# Designing a minibinder against a bacterial DUF3313 protein

The target is a bacterial protein containing a DUF3313 domain, and the binder is a 93-residue helical miniprotein.

Target sequence: MRLLRTWIVSIGLFLPAIAGAEPSVSRDDFKKYMETQLALQDPRVLKMPENIRIDRIAAVNFKMKGSQLQAILDRVEAAGGPAGLARSNEKAVREALQTLPFGKEVREVRVDTSSGHVVTYIKWEVGEDLPVEAVWLATKAASASPITSTIHLTAFKDGEELWIAKLSADRTKHVREDRIGDWARTRYLRLFEVDHDVTAQKGGRASGSEQLAP

Starting binder: DDDDDDSGWDSEEDFERKQKLQQRLGELEDRKDDIADDFFGTPPEAMSPEDDEAEAKLVDEIYKLSEQASSLLSERGQLDAAEAVLDRLEALV

Folding the sequences together gives this model.
Amino acid sequence: MRLLRTWIVSIGLFLPAIAGAEPSVSRDDFKKYMETQLALQDPRVLKMPENIRIDRIAAVNFKMKGSQLQAILDRVEAAGGPAGLARSNEKAVREALQTLPFGKEVREVRVDTSSGHVVTYIKWEVGEDLPVEAVWLATKAASASPITSTIHLTAFKDGEELWIAKLSADRTKHVREDRIGDWARTRYLRLFEVDHDVTAQKGGRASGSEQLAP
Amino acid sequence: DDDDDDSGWDSEEDFERKQKLQQRLGELEDRKDDIADDFFGTPPEAMSPEDDEAEAKLVDEIYKLSEQASSLLSERGQLDAAEAVLDRLEALV
Repeated sequence: MRLLRTWIVSIGLFLPAIAGAEPSVSRDDFKKYMETQLALQDPRVLKMPENIRIDRIAAVNFKMKGSQLQAILDRVEAAGGPAGLARSNEKAVREALQTLPFGKEVREVRVDTSSGHVVTYIKWEVGEDLPVEAVWLATKAASASPITSTIHLTAFKDGEELWIAKLSADRTKHVREDRIGDWARTRYLRLFEVDHDVTAQKGGRASGSEQLAP
Repeated sequence: DDDDDDSGWDSEEDFERKQKLQQRLGELEDRKDDIADDFFGTPPEAMSPEDDEAEAKLVDEIYKLSEQASSLLSERGQLDAAEAVLDRLEALV
């Protein structure tokens, strides 16, 4: 039994995560970074002396000190900019998804940092329980990628797209992981905006509804 | 006159208004989160199908309005539209 030393070691375990680097880049940080890159291309900003541009952008766009904005920019650049963040967040998501029992069925993870609205795309071969699998994928991806705004899921079955949906990564905070097995189908699927669902079309249209007159 | 069309920068008045609307959105998002937590924390069998569907639609609407307000606040010249969306959101939460 490790009394006081265990408590200190537990704090030390937390410290390795801190010693591992600077604070991670948040979604909001990355949005400010990308907005700043656009503002630096504005002809009115380009007319200003270079040494005041960050101060001016920080004041006008964000109502903050130039030093605060510069700290955000430095954090993003230290992470390797948009491309570096895409790679590190993709790696983190892939690793998190591989802890799942069905993690071997994940075909693709891609983090798109081309704009301040980051989308994480996940494609996988569906196993026995699409609702449970989709909710786990979304929850793990949101936790592993702090910069992700939207999670986009594509489920394949026998090589065909069975289900396509998306959700705001922030919505995953409502998921109780110990309830996913019981509540995925009846509660948590409502978190998603479903764009394509072959299973619903086959089952839900037996009564010959008129989809729509033109 | 050409300055009006080329302005990529908000006036100080517009910026202060934007900050107030962003703070208001934050407060409404807290209420939205409470409503959503209640729904997503309610056992599915504890609601009739009609009540479940009505609450799900409410939750979907407040999420959409919250995202719309956030998007409009990040765009230049959209403060009136953002405020209108916030008014609609506030009526629901």

The site is largely helical and rich in positive charge. One patch runs from the target's R44 to K63 and includes the nonpolar V45, M48, I57 and V60. The other surrounds R171, K173, H174, R187 and R190, with W183, Y188 and L191 adding greasy surface. All structures and binding effects here come from computation, and none has been measured.

Each mutant is made from the template, meaning the best design so far, and compared with it.

1. For K64→R, the prediction is unaltered binding. Position 64 is on the binder's second helix, and neither lysine nor arginine holds a lasting contact with the target. The swap also preserves the charge, so the interface has little to respond to. The starting design remains the template.

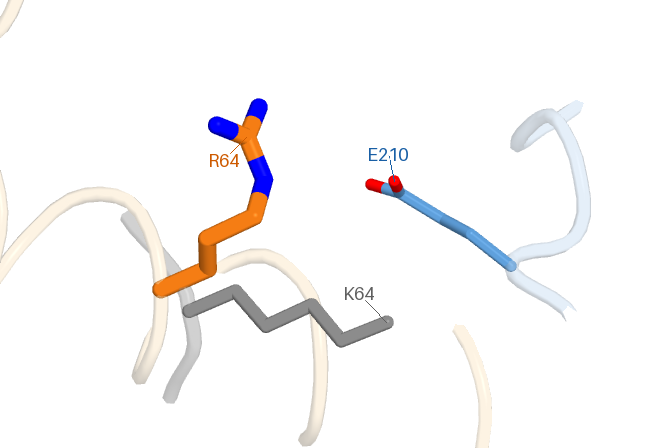
K64→R beside the target's E210, with the old side chain in gray, the new one in orange and target residues in blue. Throughout, dashed lines are the polar contacts of just the one model drawn; some don't hold up in repeat predictions, and the text doesn't count them.

2. The binder bearing P43→D and P44→V is predicted to perform like the template. Both positions lie in the loop after the first helix. D43 rests against the target's W183 as the proline did, while V44 keeps T186 and trades W183 for R187. The loop apparently can cover this surface without its rigid prolines. Neither mutation is kept.

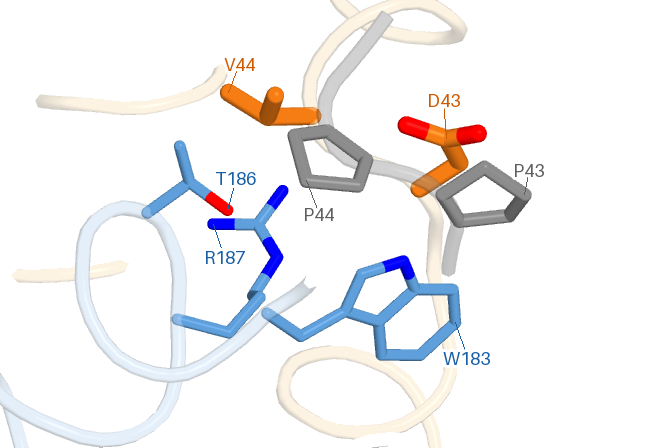
P43→D and P44→V with the target's W183, T186 and R187.

3. Next is F39→I, which is expected to bind far more weakly than the template. At the end of the binder's first helix, F39 lies against the target's R187 and R190. Isoleucine keeps the backbone hydrogen bond to R187 but loses the side-chain contact with both arginines, and the salt bridge from the binder's E53 to R190 goes too. Aromatic rings pair well with arginine's flat, charged tip, which a short, branched side chain probably cannot imitate. F39 stays.

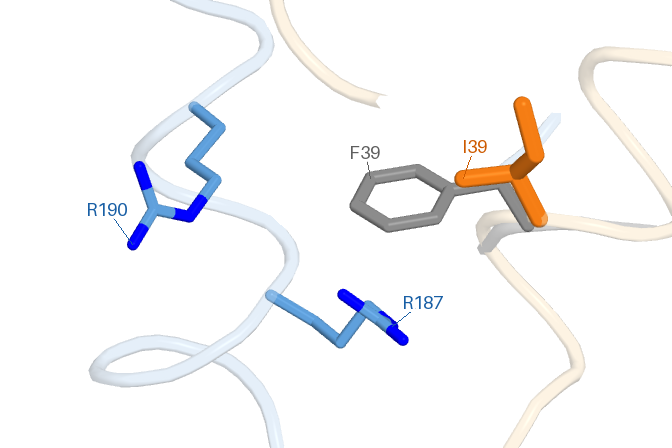
F39→I with the target's R187 and R190.

4. The computed result for F39→W with F40→W is much weaker binding. W39 still touches the target's R187 and R190 but loses the backbone hydrogen bond to R187. W40 meets the same target residues as F40: H174, R187, Y188, R190 and L191. Nearby, the binder's A36 comes away from H174. Adjacent tryptophans may be too bulky to let the helix settle, though we cannot tell which is responsible. Both are dropped.

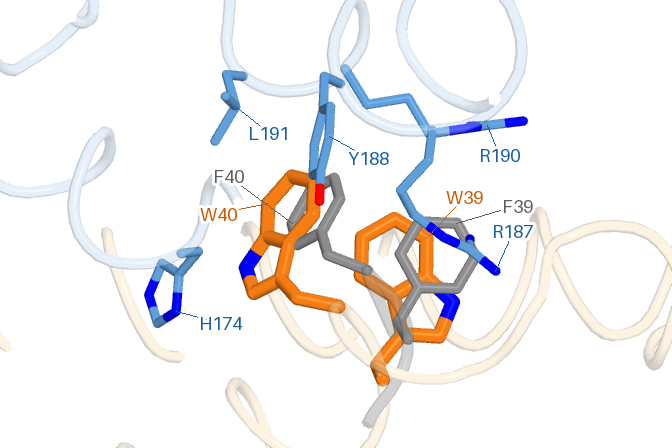
F39→W and F40→W with the target's H174, R187, Y188, R190 and L191.

5. A binder carrying D10→L and F39→Y is predicted to outperform the template. In the binder's N-terminal loop, D10 only grazed the target's V60, and L10 grazes V60 and N61. Y39 preserves the ring contact with the target's R187 and R190 and now hydrogen-bonds to both. A ring tipped with a hydroxyl suits these arginines and is the more visible explanation, but the leucine may contribute too. This mutant becomes the template, carrying both mutations forward.

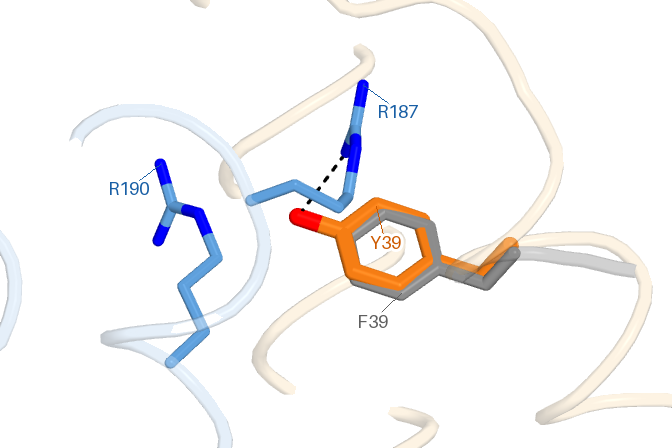
F39→Y with the target's R187 and R190.

6. With D6→I and D52→N, the binder is expected to bind more weakly. D6, in the N-terminal loop, has no stable contact in this template, and I6 merely brushes the target's R56. On the second helix, D52 forms salt bridges with the target's R187 and R190, whereas neutral N52 retains just a hydrogen bond to R187. The binder's Y39 also loses its hydrogen bond to R190, and its F15 leaves N61 and F62. The missing charge is a plausible cause, although it is not tested alone. The template stands.

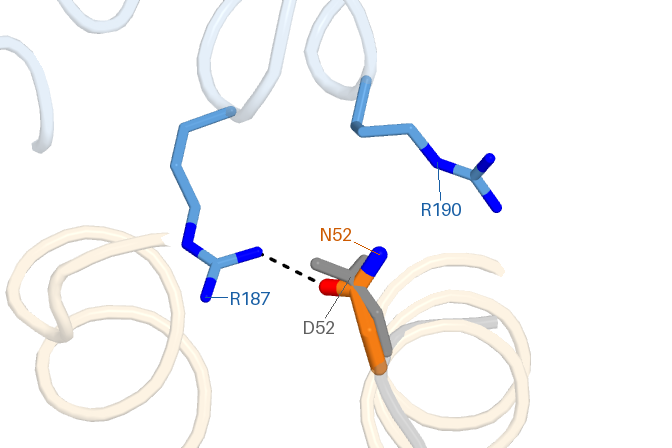
D52→N with the target's R187 and R190.

7. For A36→I with E67→R, the calculation gives weaker binding. I36, on the first helix, touches the target's H174 just as alanine did. On the second helix, reversing the charge at 67 replaces a salt bridge to the target's R171 with one to E193. The binder's D60 also loses its bridge to R171, and Y63 its hydrogen bond to H174. An arginine may be unwelcome so near R171, or isoleucine may crowd H174. Neither mutation is retained.

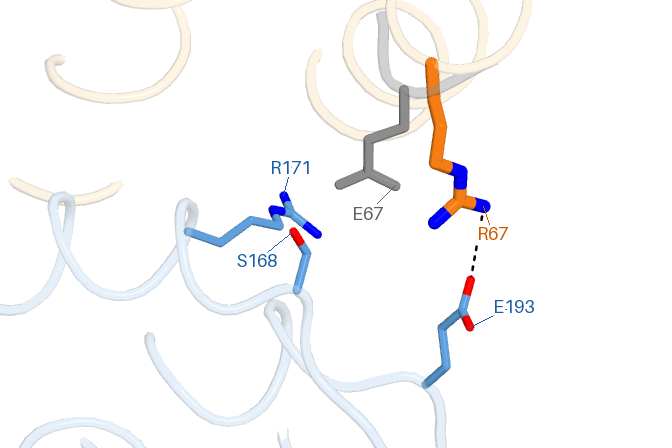
E67→R with the target's S168, R171 and E193.

8. The Y63→L mutant is predicted to beat the template. Y63, on the second helix, touches the target's R171 and H174 and hydrogen-bonds to the histidine. Leucine keeps only R171, and the salt bridge from the binder's D60 to R171 disappears. In return, the binder's D33 settles against H174, F40 gains a backbone hydrogen bond to Y188, and P44 reaches R187. The smaller side chain may let the first helix and the following loop seat better, so giving up a hydrogen bond can be worthwhile. L63 joins the template.

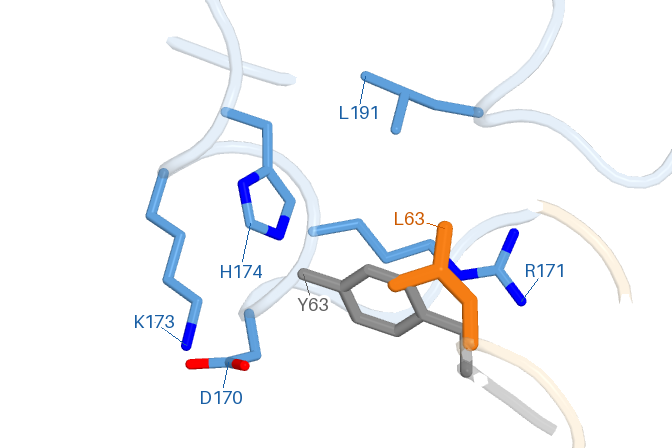
Y63→L with the target's D170, R171, K173, H174 and L191.

9. With D6→N, the binder is expected to bind as strongly as the template. Here D6 makes only glancing contact with the target's R44, and N6 is equally tentative with the target's D42. A charge this loosely engaged seems to contribute little. D6 stays.

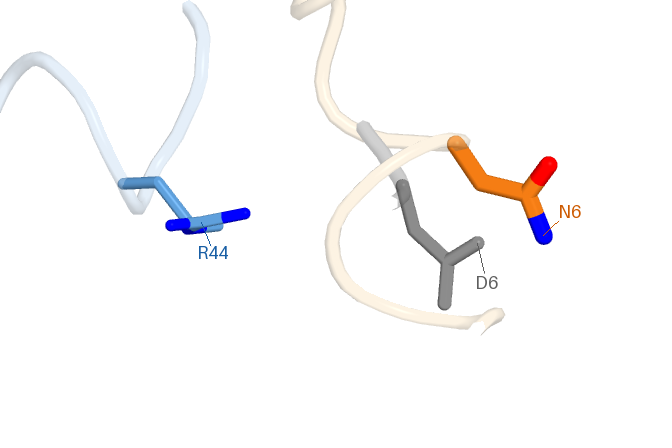
D6→N near the target's R44.

10. Computed binding for R76→I is unchanged. This binder loop position has no persistent contact with the target as either arginine or isoleucine. That probably explains why even a switch from charged to greasy goes unnoticed, and it is not carried forward.

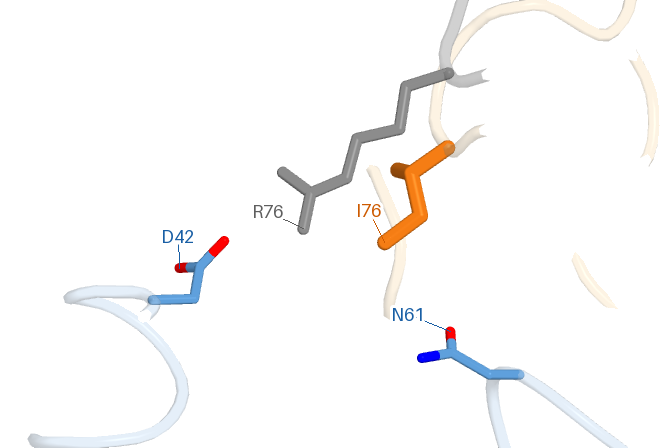
R76→I with the target's D42 and N61.

11. The binder with D3→F is predicted to match the template. Position 3 sits in the acidic N-terminal tail, where neither aspartate nor phenylalanine settles onto the target. An aromatic ring seems to offer nothing without a surface to lie against. The template is unchanged.

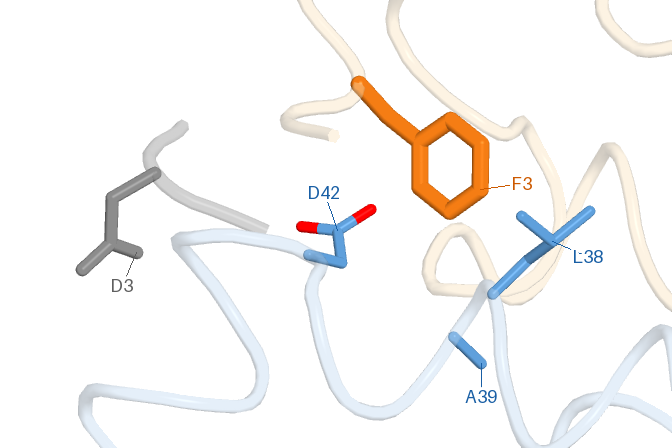
D3→F with the target's L38, A39 and D42, the old binder overlaid on the new pose.

12. Combining P44→E and E67→D gives a binder expected to bind more weakly. The loop's P44 touches the target's W183, T186 and R187, but glutamate keeps only T186. D67 holds the salt bridge to the target's R171 while losing contact with S168. The binder's D52 and E53 both lose their bridges to R190, and F40 its backbone bond to Y188, although F40 now touches R190. Glutamate may fit the loop's partly nonpolar seat poorly, or aspartate may be too short at 67. Both are discarded.

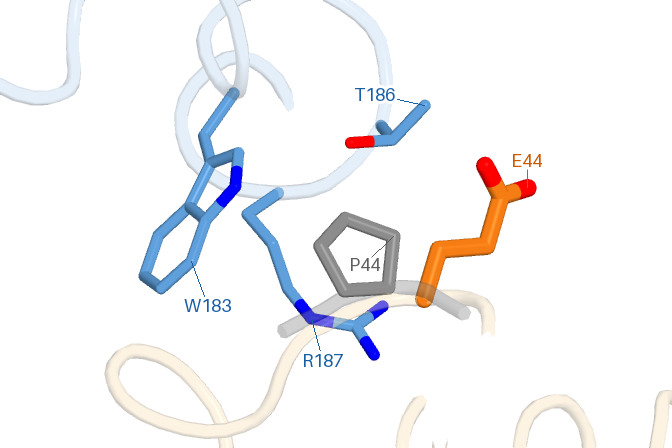
P44→E with the target's W183, T186 and R187.

13. For S7→G, modelled binding stays about the same. Serine in this N-terminal loop position skims the target's D42 and R44, and glycine skims only R44. Removing the side chain evidently costs little, and the template keeps S7.

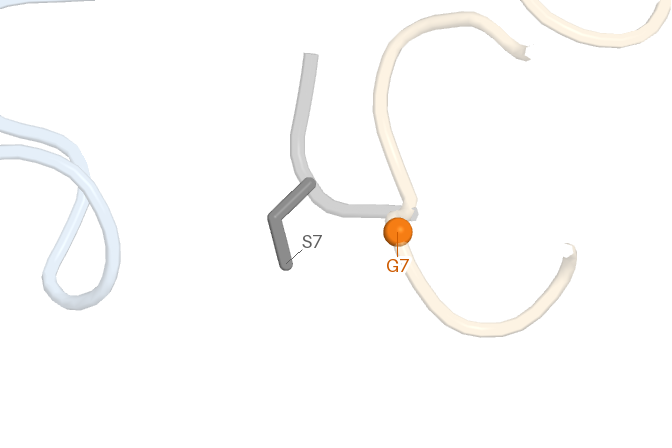
S7→G with the old binder overlaid on the new pose and no target residue close enough to draw.

14. The mutant bearing D4→Q and F15→W is predicted to perform on a par with the template. Q4 gives up the tail's faint contact with the target's R44. On the first helix, W15 keeps phenylalanine's contacts with the target's F62 and K63, and also touches N61 and hydrogen-bonds to its backbone. The binder's L10 gains a backbone hydrogen bond to N61, and E12 a salt bridge to K63. The contacts do not explain why these additions bring no gain. Neither mutation is adopted.

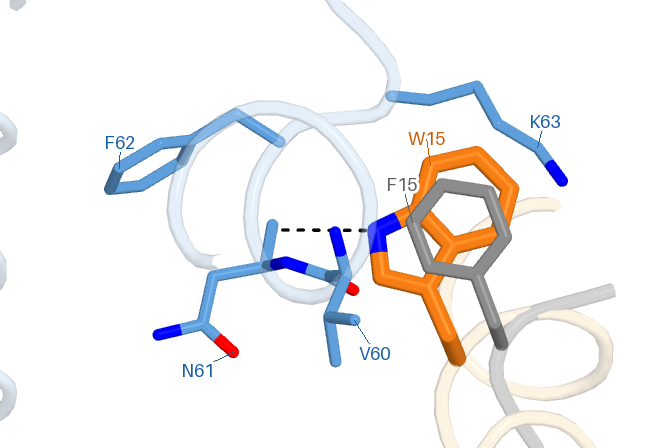
F15→W with the target's V60, N61, F62 and K63.

15. With F15→I and A56→W, the binder is expected to hold the target about as well as the template does. I15 leaves the target's F62 and K63 for V60, while the binder's Q19 picks up K63. On the second helix, W56 lies against the target's R190 as alanine did, and the binder's Y39 loses its ring contact there. Tryptophan may be standing in for tyrosine against that arginine. Both positions look accommodating, unless opposing effects cancel. The template stands.

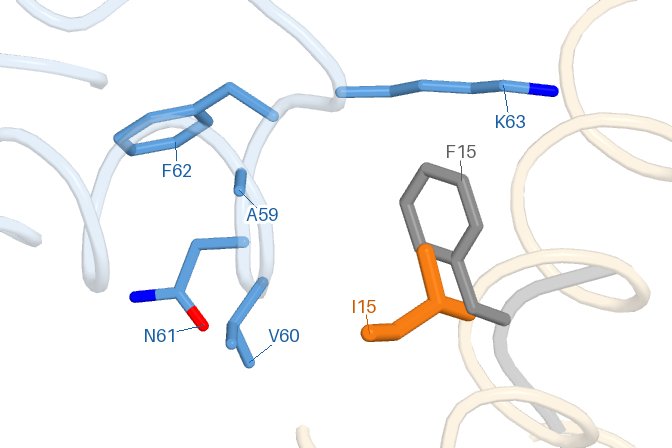
F15→I with the target's A59, V60, N61, F62 and K63.

16. The calculation for F40→M shows essentially unaltered binding. At the end of the first helix, methionine reproduces phenylalanine's contacts with the target's H174, R187, Y188 and L191, along with the backbone hydrogen bond to Y188. This pocket seems to accept a nonpolar side chain of similar size, ring or no ring. F40 is retained.

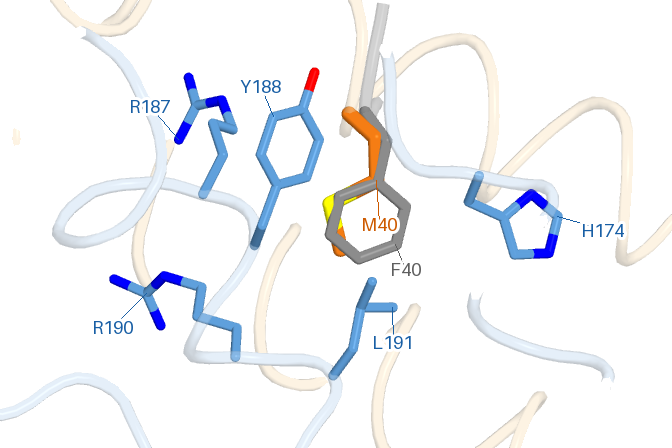
F40→M with the target's H174, R187, Y188, R190 and L191.

17. The binder carrying W9→Y is predicted to perform like the template. From the N-terminal loop, either ring nestles among the target's R44, V45, M48, R56, I57 and V60. Tyrosine adds a hydrogen bond to R56 and a backbone bond to R44, and the binder's L10 gains a backbone bond to N61. These may simply offset the smaller ring. W9 stays.

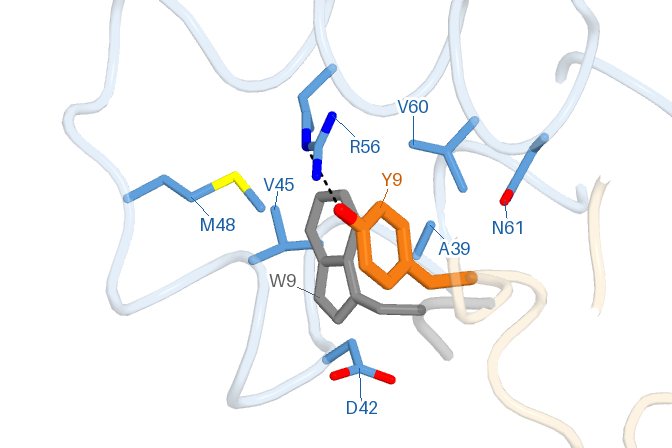
W9→Y with the target's A39, D42, V45, M48, R56, V60 and N61, the old binder overlaid on the new pose.

The best design overall is mutant 8, which carries D10→L, F39→Y and Y63→L. It is predicted to bind better than the starting design, and its interface is modelled with confidence.

Final binder: DDDDDDSGWLSEEDFERKQKLQQRLGELEDRKDDIADDYFGTPPEAMSPEDDEAEAKLVDEILKLSEQASSLLSERGQLDAAEAVLDRLEALV

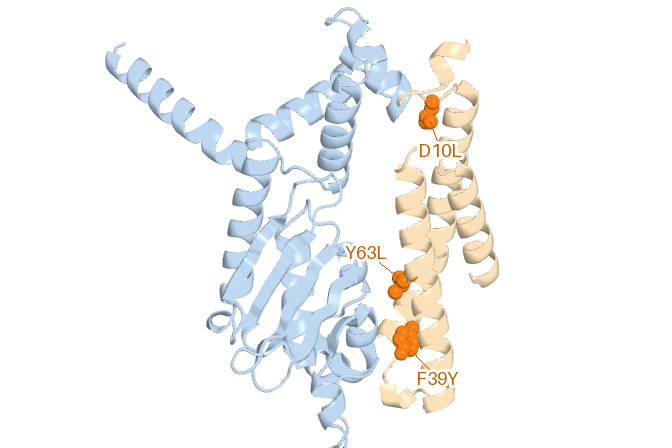
The final complex, with the target in pale blue, the binder in pale orange and side chains that differ from the start as orange spheres.

So what does this target want? The predictions favor a medium-sized aromatic ring at binder position 39, against the target's R187 and R190, with tyrosine appearing in the best design alongside L10. Position 40 suits phenylalanine or methionine in the pocket formed by the target's H174, R187, Y188 and L191. Position 63 does better with leucine than tyrosine beside the target's R171. On the other patch, tryptophan or tyrosine at position 9 covers the target's V45, M48, I57 and V60, while position 15 appears to accept various hydrophobic residues.

Around these contacts, the models favor keeping acids opposite the target's positive charges: the binder's D52 at R187 and R190, E53 at R190, E67 at R171 and D33 at K173. Proline or valine at position 44 appears to serve near the target's T186 and R187.

The predictions argue most strongly against isoleucine at 39 and paired tryptophans at 39 and 40. Neutralizing D52, reversing or shortening E67 and placing glutamate at 44 also call for caution, though each was seen only alongside another mutation. The swaps tried singly at binder positions 3, 6, 7, 64 and 76, which make little or no contact, leave predicted binding about where it was.